# A nanobody against a Eubacterium DUF2442 domain-containing protein

Our target is a DUF2442 domain-containing protein from Eubacterium: MAKIRDVEAKYGYRLLIELDSGNVIYLNLADKVETVRFYDLKDVKLFDEVETDGYSIYWDYKRIVISLSEIFEITSIRHKEEMENKQNAI

Here is the starting nanobody, numbered sequentially rather than by an antibody scheme: QVQLQESGGGLVQAGGSLRLSCVASGRSVSDDIMVWFRQAPGKERKFVAAILGSDTEYAESVKGRFTISRDNAKNTVHLQMNSLKPEDTAVYYCHSYDEYTGQEYWGKGTQVTVSS

The two are predicted to dock like this:
């Protein structure tokens, strides 16, 4: 089971997520902050205050939470749409 | 450049086991985030399990029943599926993602059917 060691907010609604293993996940939430669930994160002051309990990342006393399984899912699904659009030429 | 080929699907009785394999070619995927997704007919594709290096994560519905693993020497990822239920019936897709380049690839999928 993976565990989150640290999370750091980066410019452009990006997050750097370090796992206990030393592996790193770059999570881009730029599209997600346009959705109802994550809209309040457009406020950079709130976005920058991201925290972790080792199994999720959260903001605002856990009102806004993303689990580690969602982190892997979000990263994978978003890039699939970009690749399919680029591959439609053939 | 990466091609992914799944195998190991089939028809199995509830409570049974299957082992899926995903063989990658074209380049090493040892540094990729490797993911299994599944899609039931008429449903959205759903996350099942991921592996990054030795780190693993699972959807809640499969924890304790499924195990993702990798064999980097064979450029292969496995999904061991135990205690299968009819609700596990789906096409299972292998996915690779290189977070440094943004490149990702999908396999064509393998059918898993669990009968009651």
């Amino acid at each position: 089971m993976a565990k989150i060691r640290d999370v750091e907010a980066k410019y452009g609604y990006r997050l750097l997520i370090e796992l206990d293993s030393g592996n790193v996940i770059y999570l881009n939430l730029a599209d997600k902050v346009e959705t109802v669930r994550f809209y309040d994160l457009k406020d950079v002051k709130l976005f920058d205050e991201v925290e972790t309990d080792g199994y999720s990342i959260y903001w605002d006393y856990k009102r806004i939470v993303i689990s580690l399984s969602e982190i892997f899912e979000i990263t994978s699904i978003r890039h699939k749409e970009e690749m399919e659009n680029k591959q439609n030429a053939i | 450049q990466v091609q992914l080929q799944e195998s190991g699907g089939g028809l199995v009785q509830a409570g049974g086991s299957l082992r899926l394999s995903c063989v990658a070619s074209g380049r090493s995927v040892s540094d990729d985030i490797m993911v299994w997704f599944r899609q039931a007919p008429g449903k959205e594709r759903k996350f099942v399990a991921a592996i990054l290096g030795s780190d693993t994560e699972y959807a809640e519905s499969v924890k304790g029943r499924f195990t993702i693993s990798r064999d980097n020497a064979k450029n292969t990822v496995h999904l061991q599926m135990n205690s299968l239920k009819p609700e596990d019936t789906a096409v299972y897709y292998c996915h690779s993602y290189d977070e440094y380049t943004g490149q990702e690839y999908w396999g064509k999928g393998t059918q898993v059917t669990v009968s009651s």

All structures and binding changes here come from a model's prediction of each variant's interface, and none is measured.

## CDR2 and the face around target Phe72

We begin with Gly53Asn + Ser54Gln, in the binder's CDR2, and the design ranks lower. Both original residues just graze target Asn23, and after the change the model cannot place the binder with confidence. Perhaps this turn needs small residues or glycine's flexibility, though we can't separate the two mutations. The starting design remains our baseline, the best so far, on which each step builds.

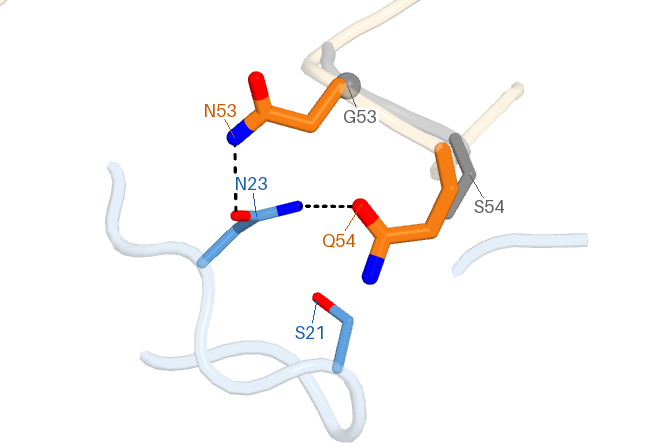
Gly53Asn + Ser54Gln near target Ser21 and Asn23, with old side chains in gray, new ones in orange and target residues in blue. Dashes in these pictures mark polar contacts in a single prediction; the text follows the consensus of the predictions, so the two can differ.

Next comes Tyr97Ser, in CDR3, and predicted affinity is about unchanged. Tyrosine rests against target Thr75 and His79, while serine only brushes Thr75, Ser76 and Arg78. Meanwhile, binder Phe37 gains target Glu73, and binder Glu104 trades His79 for Ile77 and a hydrogen bond to the Arg78 backbone. Those shifts may offset the missing ring. We keep the baseline.

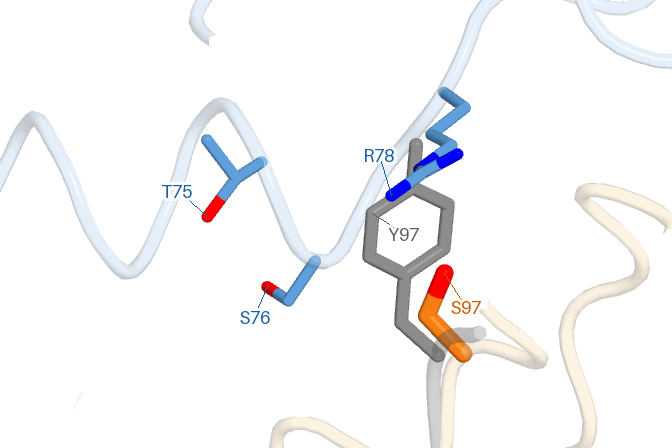
Tyr97Ser by target Thr75, Ser76 and Arg78, with the old binder overlaid on the new pose.

With Ile33Leu, in CDR1, the nanobody is less likely to bind, by the model. Isoleucine lies against target Phe72, and the leucine variant has no reliable pose. These side chains are the same size and both hydrophobic, so the position of the branch may be what matters. Ile33 stays.

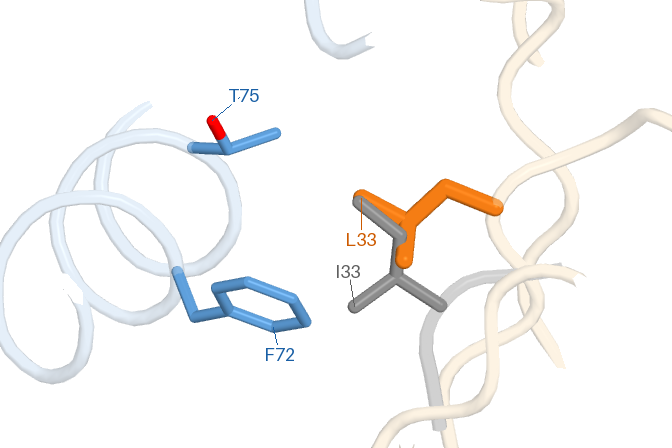
Ile33Leu beside target Phe72 and Thr75.

Now take Ala50Trp + Tyr97Asn: predicted affinity falls. In the baseline, Ala50 in CDR2 meets target Phe72, and Tyr97 meets target Thr75 and His79. The new complex is too uncertain to read. Since position 97 tolerates serine, crowding by tryptophan is a plausible cause, but this step doesn't isolate it. Neither mutation is kept.

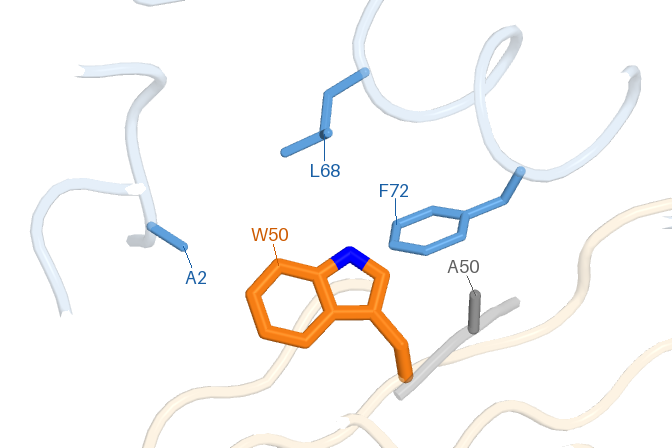
Ala50Trp with target Ala2, Leu68 and Phe72.

## CDR1, away from the contact surface

Asp31Thr ranks about level with the baseline. Neither side chain holds a steady contact with the target, which is probably why removing the charge makes so little difference. We continue with Asp31.

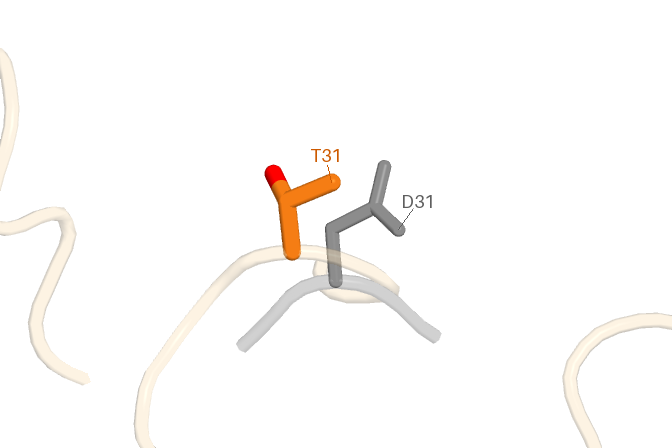
Asp31Thr, with no target residue near enough to draw.

## The target's strand and neighboring helix

At Glu99Gln, in CDR3, predicted affinity rises. Glutamate lies against target Tyr26 and hydrogen-bonds to its backbone. Glutamine keeps those interactions, adds a hydrogen bond to the Val24 backbone and leans on Ile25.

Think about what an exposed strand offers: backbone NH groups and carbonyls. A charged glutamate side chain can only accept hydrogen bonds, while glutamine's amide can also donate them, so it seems the better match. Gln99 joins the baseline.

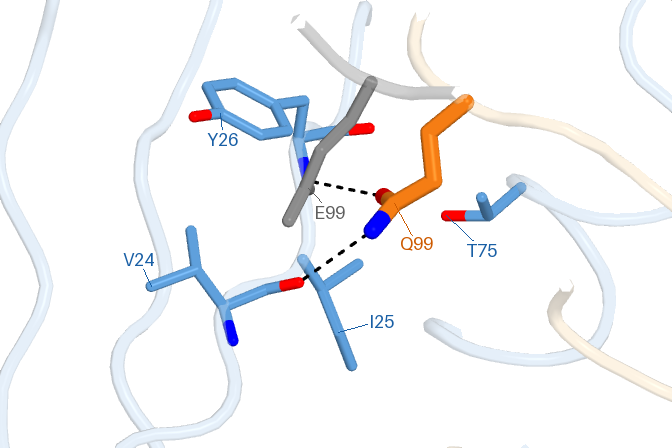
Glu99Gln with target Val24, Ile25, Tyr26 and Thr75.

Back in CDR2, Glu57Val ranks higher. Its partners are the same before and after: target Leu68, Ser69 and Phe72, all helical. The likely explanation is therefore the chemistry of the contact. Holding a carboxylate against leucine and phenylalanine costs it favorable interactions with water, whereas valine can cover that surface without the penalty. We carry Val57 forward too.

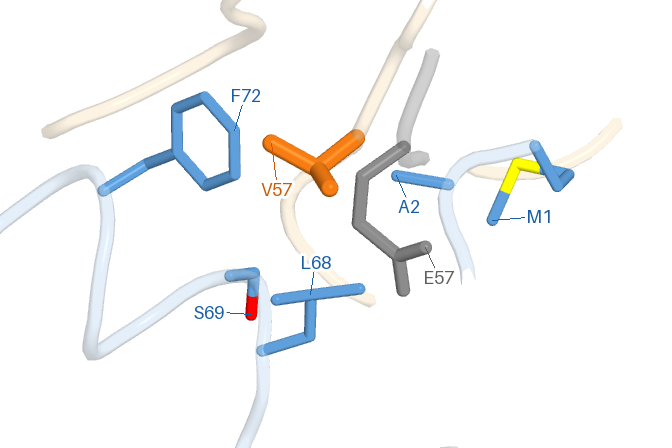
Glu57Val among target Met1, Ala2, Leu68, Ser69 and Phe72.

The step Gly102Glu, in CDR3, leaves predicted affinity roughly where it is. Neither residue engages the target consistently. Binder Trp106 picks up a contact with target Ile77, without apparent benefit, and the baseline stands.

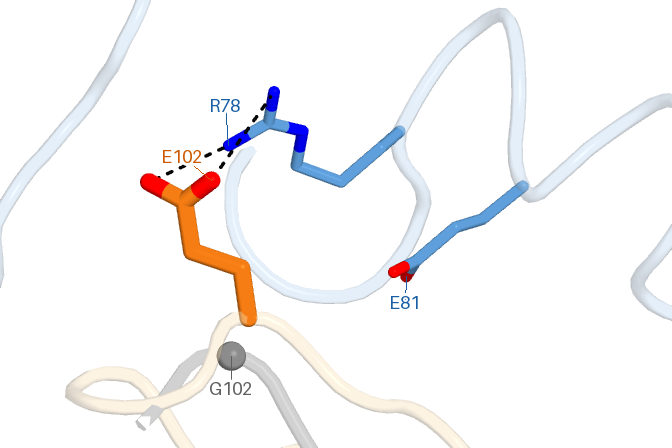
Gly102Glu with target Arg78 and Glu81.

Leu52Ile, in CDR2, makes binding less likely, by the model. Leucine touches target Asn23 and Phe72, and its backbone hydrogen-bonds to Asn23. Isoleucine retains all of that and even reaches Ile25.

But look further out. Binder Phe37 loses target Ile77, binder Tyr97 loses target Thr75, and binder Arg45 comes near target Lys80, positive against positive. Branching closer to the backbone may nudge the whole binder into a poorer fit. We stay with leucine.

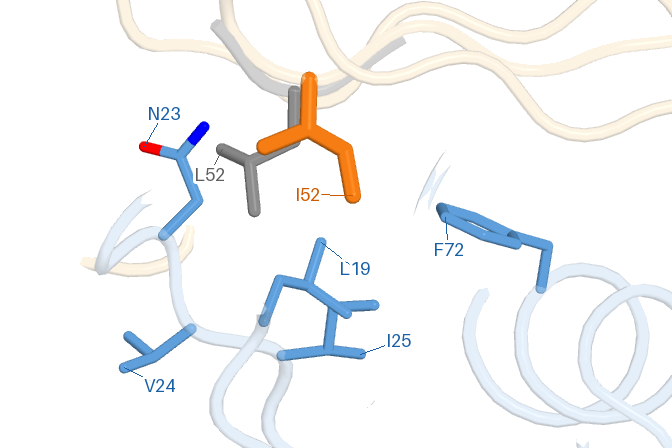
Leu52Ile among target Leu19, Asn23, Val24, Ile25 and Phe72.

## The target's N-terminus and the Ser21 loop

For Thr56Met + Tyr97Gln, predicted affinity falls sharply. Thr56, in CDR2, makes a backbone-to-backbone hydrogen bond with target Ala2, whereas methionine merely skims Met1 and Ala2. Gln97 hardly reaches target Thr75, where tyrosine rests. Binder Leu52 also loses target Phe72, and binder Gln99 no longer lies against target Tyr26.

A side-chain change can disturb a backbone bond, and that may be the trouble here, although either mutation could contribute. Both are dropped.

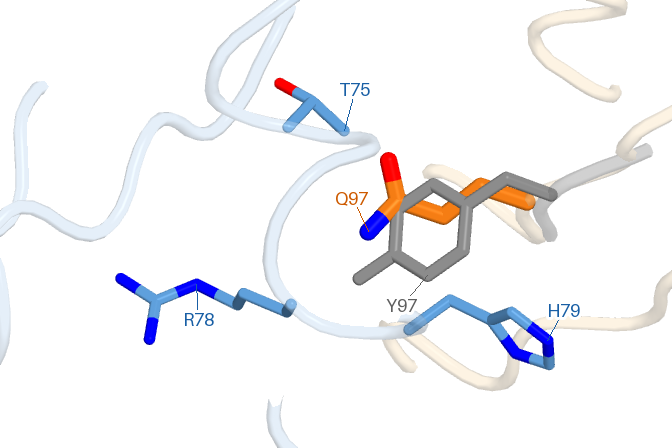
Tyr97Gln near target Thr75, Arg78 and His79.

Asp55Tyr, also in CDR2, ranks far lower. Aspartate tucks against target Ala2 and Leu19 while hydrogen-bonding to Ser21 and Asn23. With tyrosine, the model finds no convincing arrangement. A long aromatic side chain probably cannot reproduce those close polar contacts, and Asp55 remains.

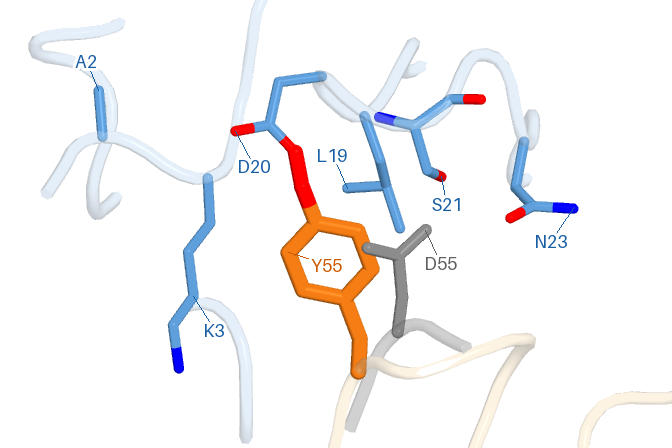
Asp55Tyr with target Ala2, Leu19, Ser21 and Asn23 among its neighbors.

At the same position, Asp55Trp is far less likely to bind, by the model. Again we have no trustworthy complex to inspect. Tryptophan is bulkier still and also lacks the carboxylate that engages target Ser21 and Asn23, so size, lost hydrogen bonding or both could explain the result. The baseline is unchanged.

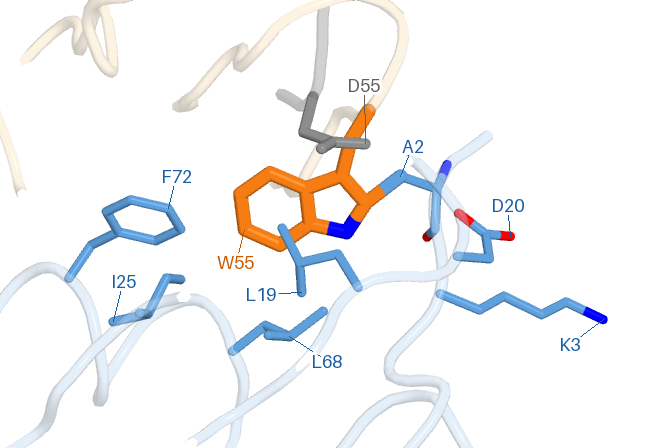
Asp55Trp amid target residues including Ala2, Leu19, Ile25, Leu68 and Phe72.

Then we have Gly53Ser + Tyr58His, and predicted affinity falls steeply. In the baseline, Gly53 grazes target Asn23 and Tyr58 sits on target Met1. The variant can't be placed reliably. Both steps that replace Gly53 rank lower, which hints that CDR2 needs glycine here, but each includes another mutation. We keep neither change.

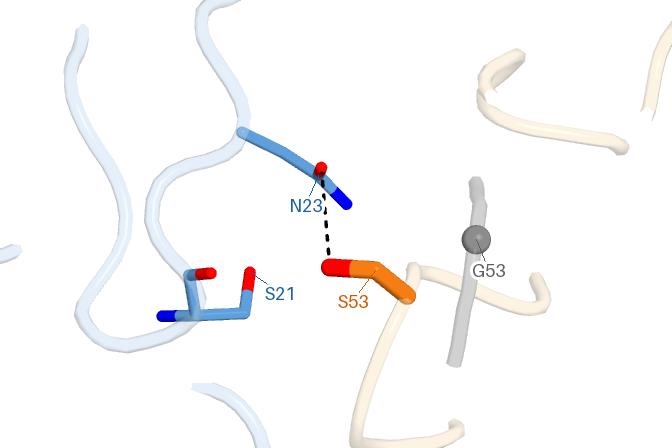
Gly53Ser next to target Ser21 and Asn23.

## Where CDR2 and CDR3 meet the target

With Tyr58Phe + Glu104His, the design ranks higher. Phenylalanine holds the contact with target Met1 without tyrosine's hydroxyl. In CDR3, Glu104 only brushes target Ser76 and Met83, while histidine settles against Ser76 and Arg78 and hydrogen-bonds to Glu82. Binder Ile33 also gains target Thr75, and binder Phe37 loses target Ile77.

Histidine offers a flat ring and a hydrogen-bond donor near a target carboxylate, which plausibly suits this patch. Still, neither mutation is tested alone, so the credit belongs to the pair, and both enter the baseline.

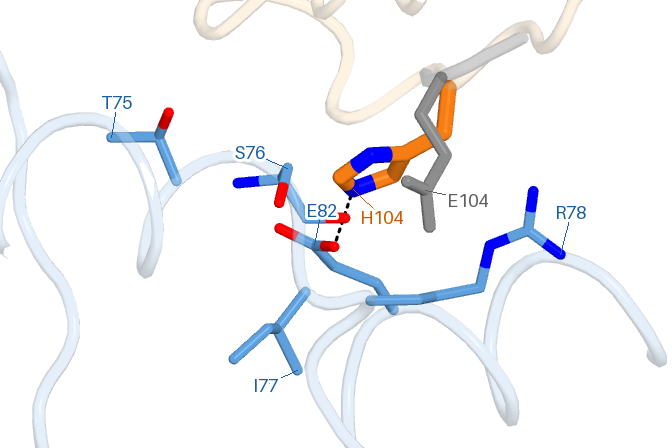
Glu104His with target Ser76, Arg78, Glu82 and neighbors, the old binder overlaid on the new pose.

Gln99Glu restores the starting residue, and predicted affinity falls. Glutamate touches target Ile25 and Tyr26 and still bonds to the Tyr26 backbone, but the hydrogen bond to Val24 disappears. We see the same preference in a different background, which supports the idea that the amide's donor matters. Gln99 stays.

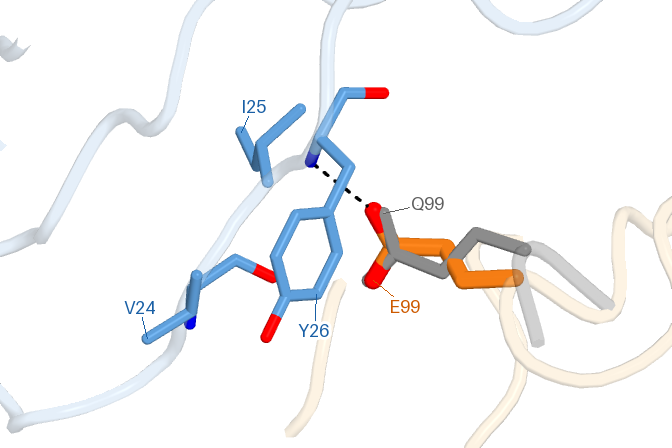
Gln99Glu alongside target Val24, Ile25 and Tyr26.

After Phe58Met, the nanobody is about as likely to bind, by the model. Methionine makes only glancing contact with target Met1, where phenylalanine fits closely, so a ring here appears dispensable. The baseline keeps Phe58.

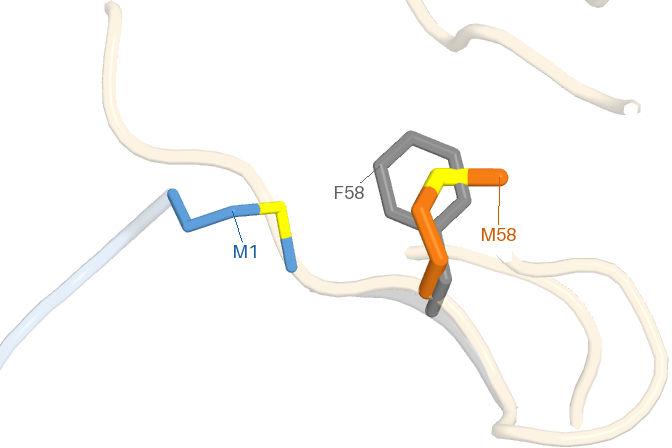
Phe58Met beside target Met1.

Leu52Asp ranks far lower. In this baseline, leucine nestles against target Asn23, Ile25 and Phe72, with its backbone bonded to Asn23. The aspartate variant yields no dependable pose. Burying a charge against isoleucine and phenylalanine is probably costly, and Leu52 is retained.

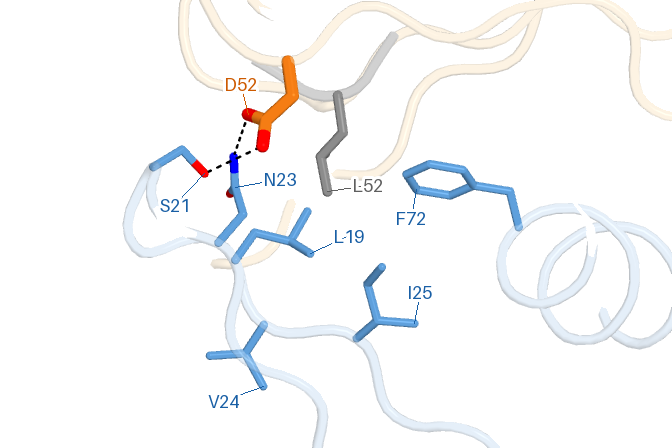
Leu52Asp with target residues including Asn23, Ile25 and Phe72.

## The whole interface

The best design carries Glu57Val + Tyr58Phe + Glu99Gln + Glu104His. It ranks far higher than the start, and the model is confident in its interface.

Here is its sequence: QVQLQESGGGLVQAGGSLRLSCVASGRSVSDDIMVWFRQAPGKERKFVAAILGSDTVFAESVKGRFTISRDNAKNTVHLQMNSLKPEDTAVYYCHSYDQYTGQHYWGKGTQVTVSS

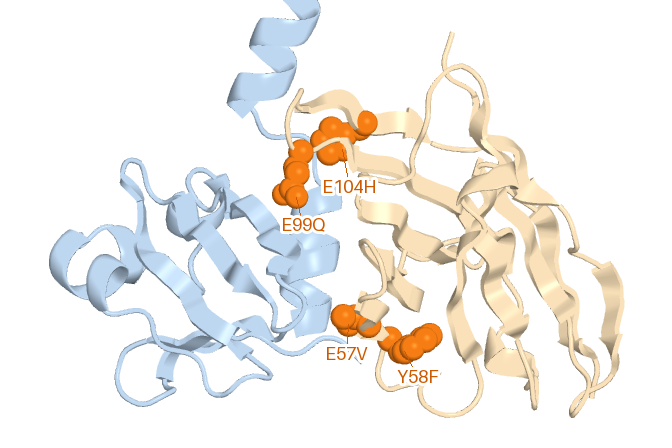
The final complex, with the target in pale blue, the binder in pale orange and side chains that differ from the start as orange spheres.

So what does this target want? Around its Phe72, the predictions favor hydrophobic binder side chains: Ile33, Phe47, Ala50, Leu52 and Val57. Shape seems to count as well, since swapping leucine and isoleucine at 33 or 52 lowers predicted affinity. Binder Phe37, His95 and Tyr97 extend the contact to target Thr75 and Ser76.

Around that core, the predictions favor well-matched hydrogen bonds. Binder Asp55 engages target Ser21 and Asn23, the backbone of binder Thr56 pairs with target Ala2, and an amide at binder position 99 meets the target's backbone at Val24 and Tyr26. Binder His104, favored together with Phe58, reaches target Glu82.

The predictions argue against negative charge at binder positions 52, 57 and 99, and against large aromatics at 55. More tentatively, because the evidence comes from paired mutations, they favor leaving Ala50, Gly53 and Thr56 alone. Binder positions 31, 58, 97 and 102 each tolerate a single mutation with little predicted effect, so that is where this interface looks most forgiving.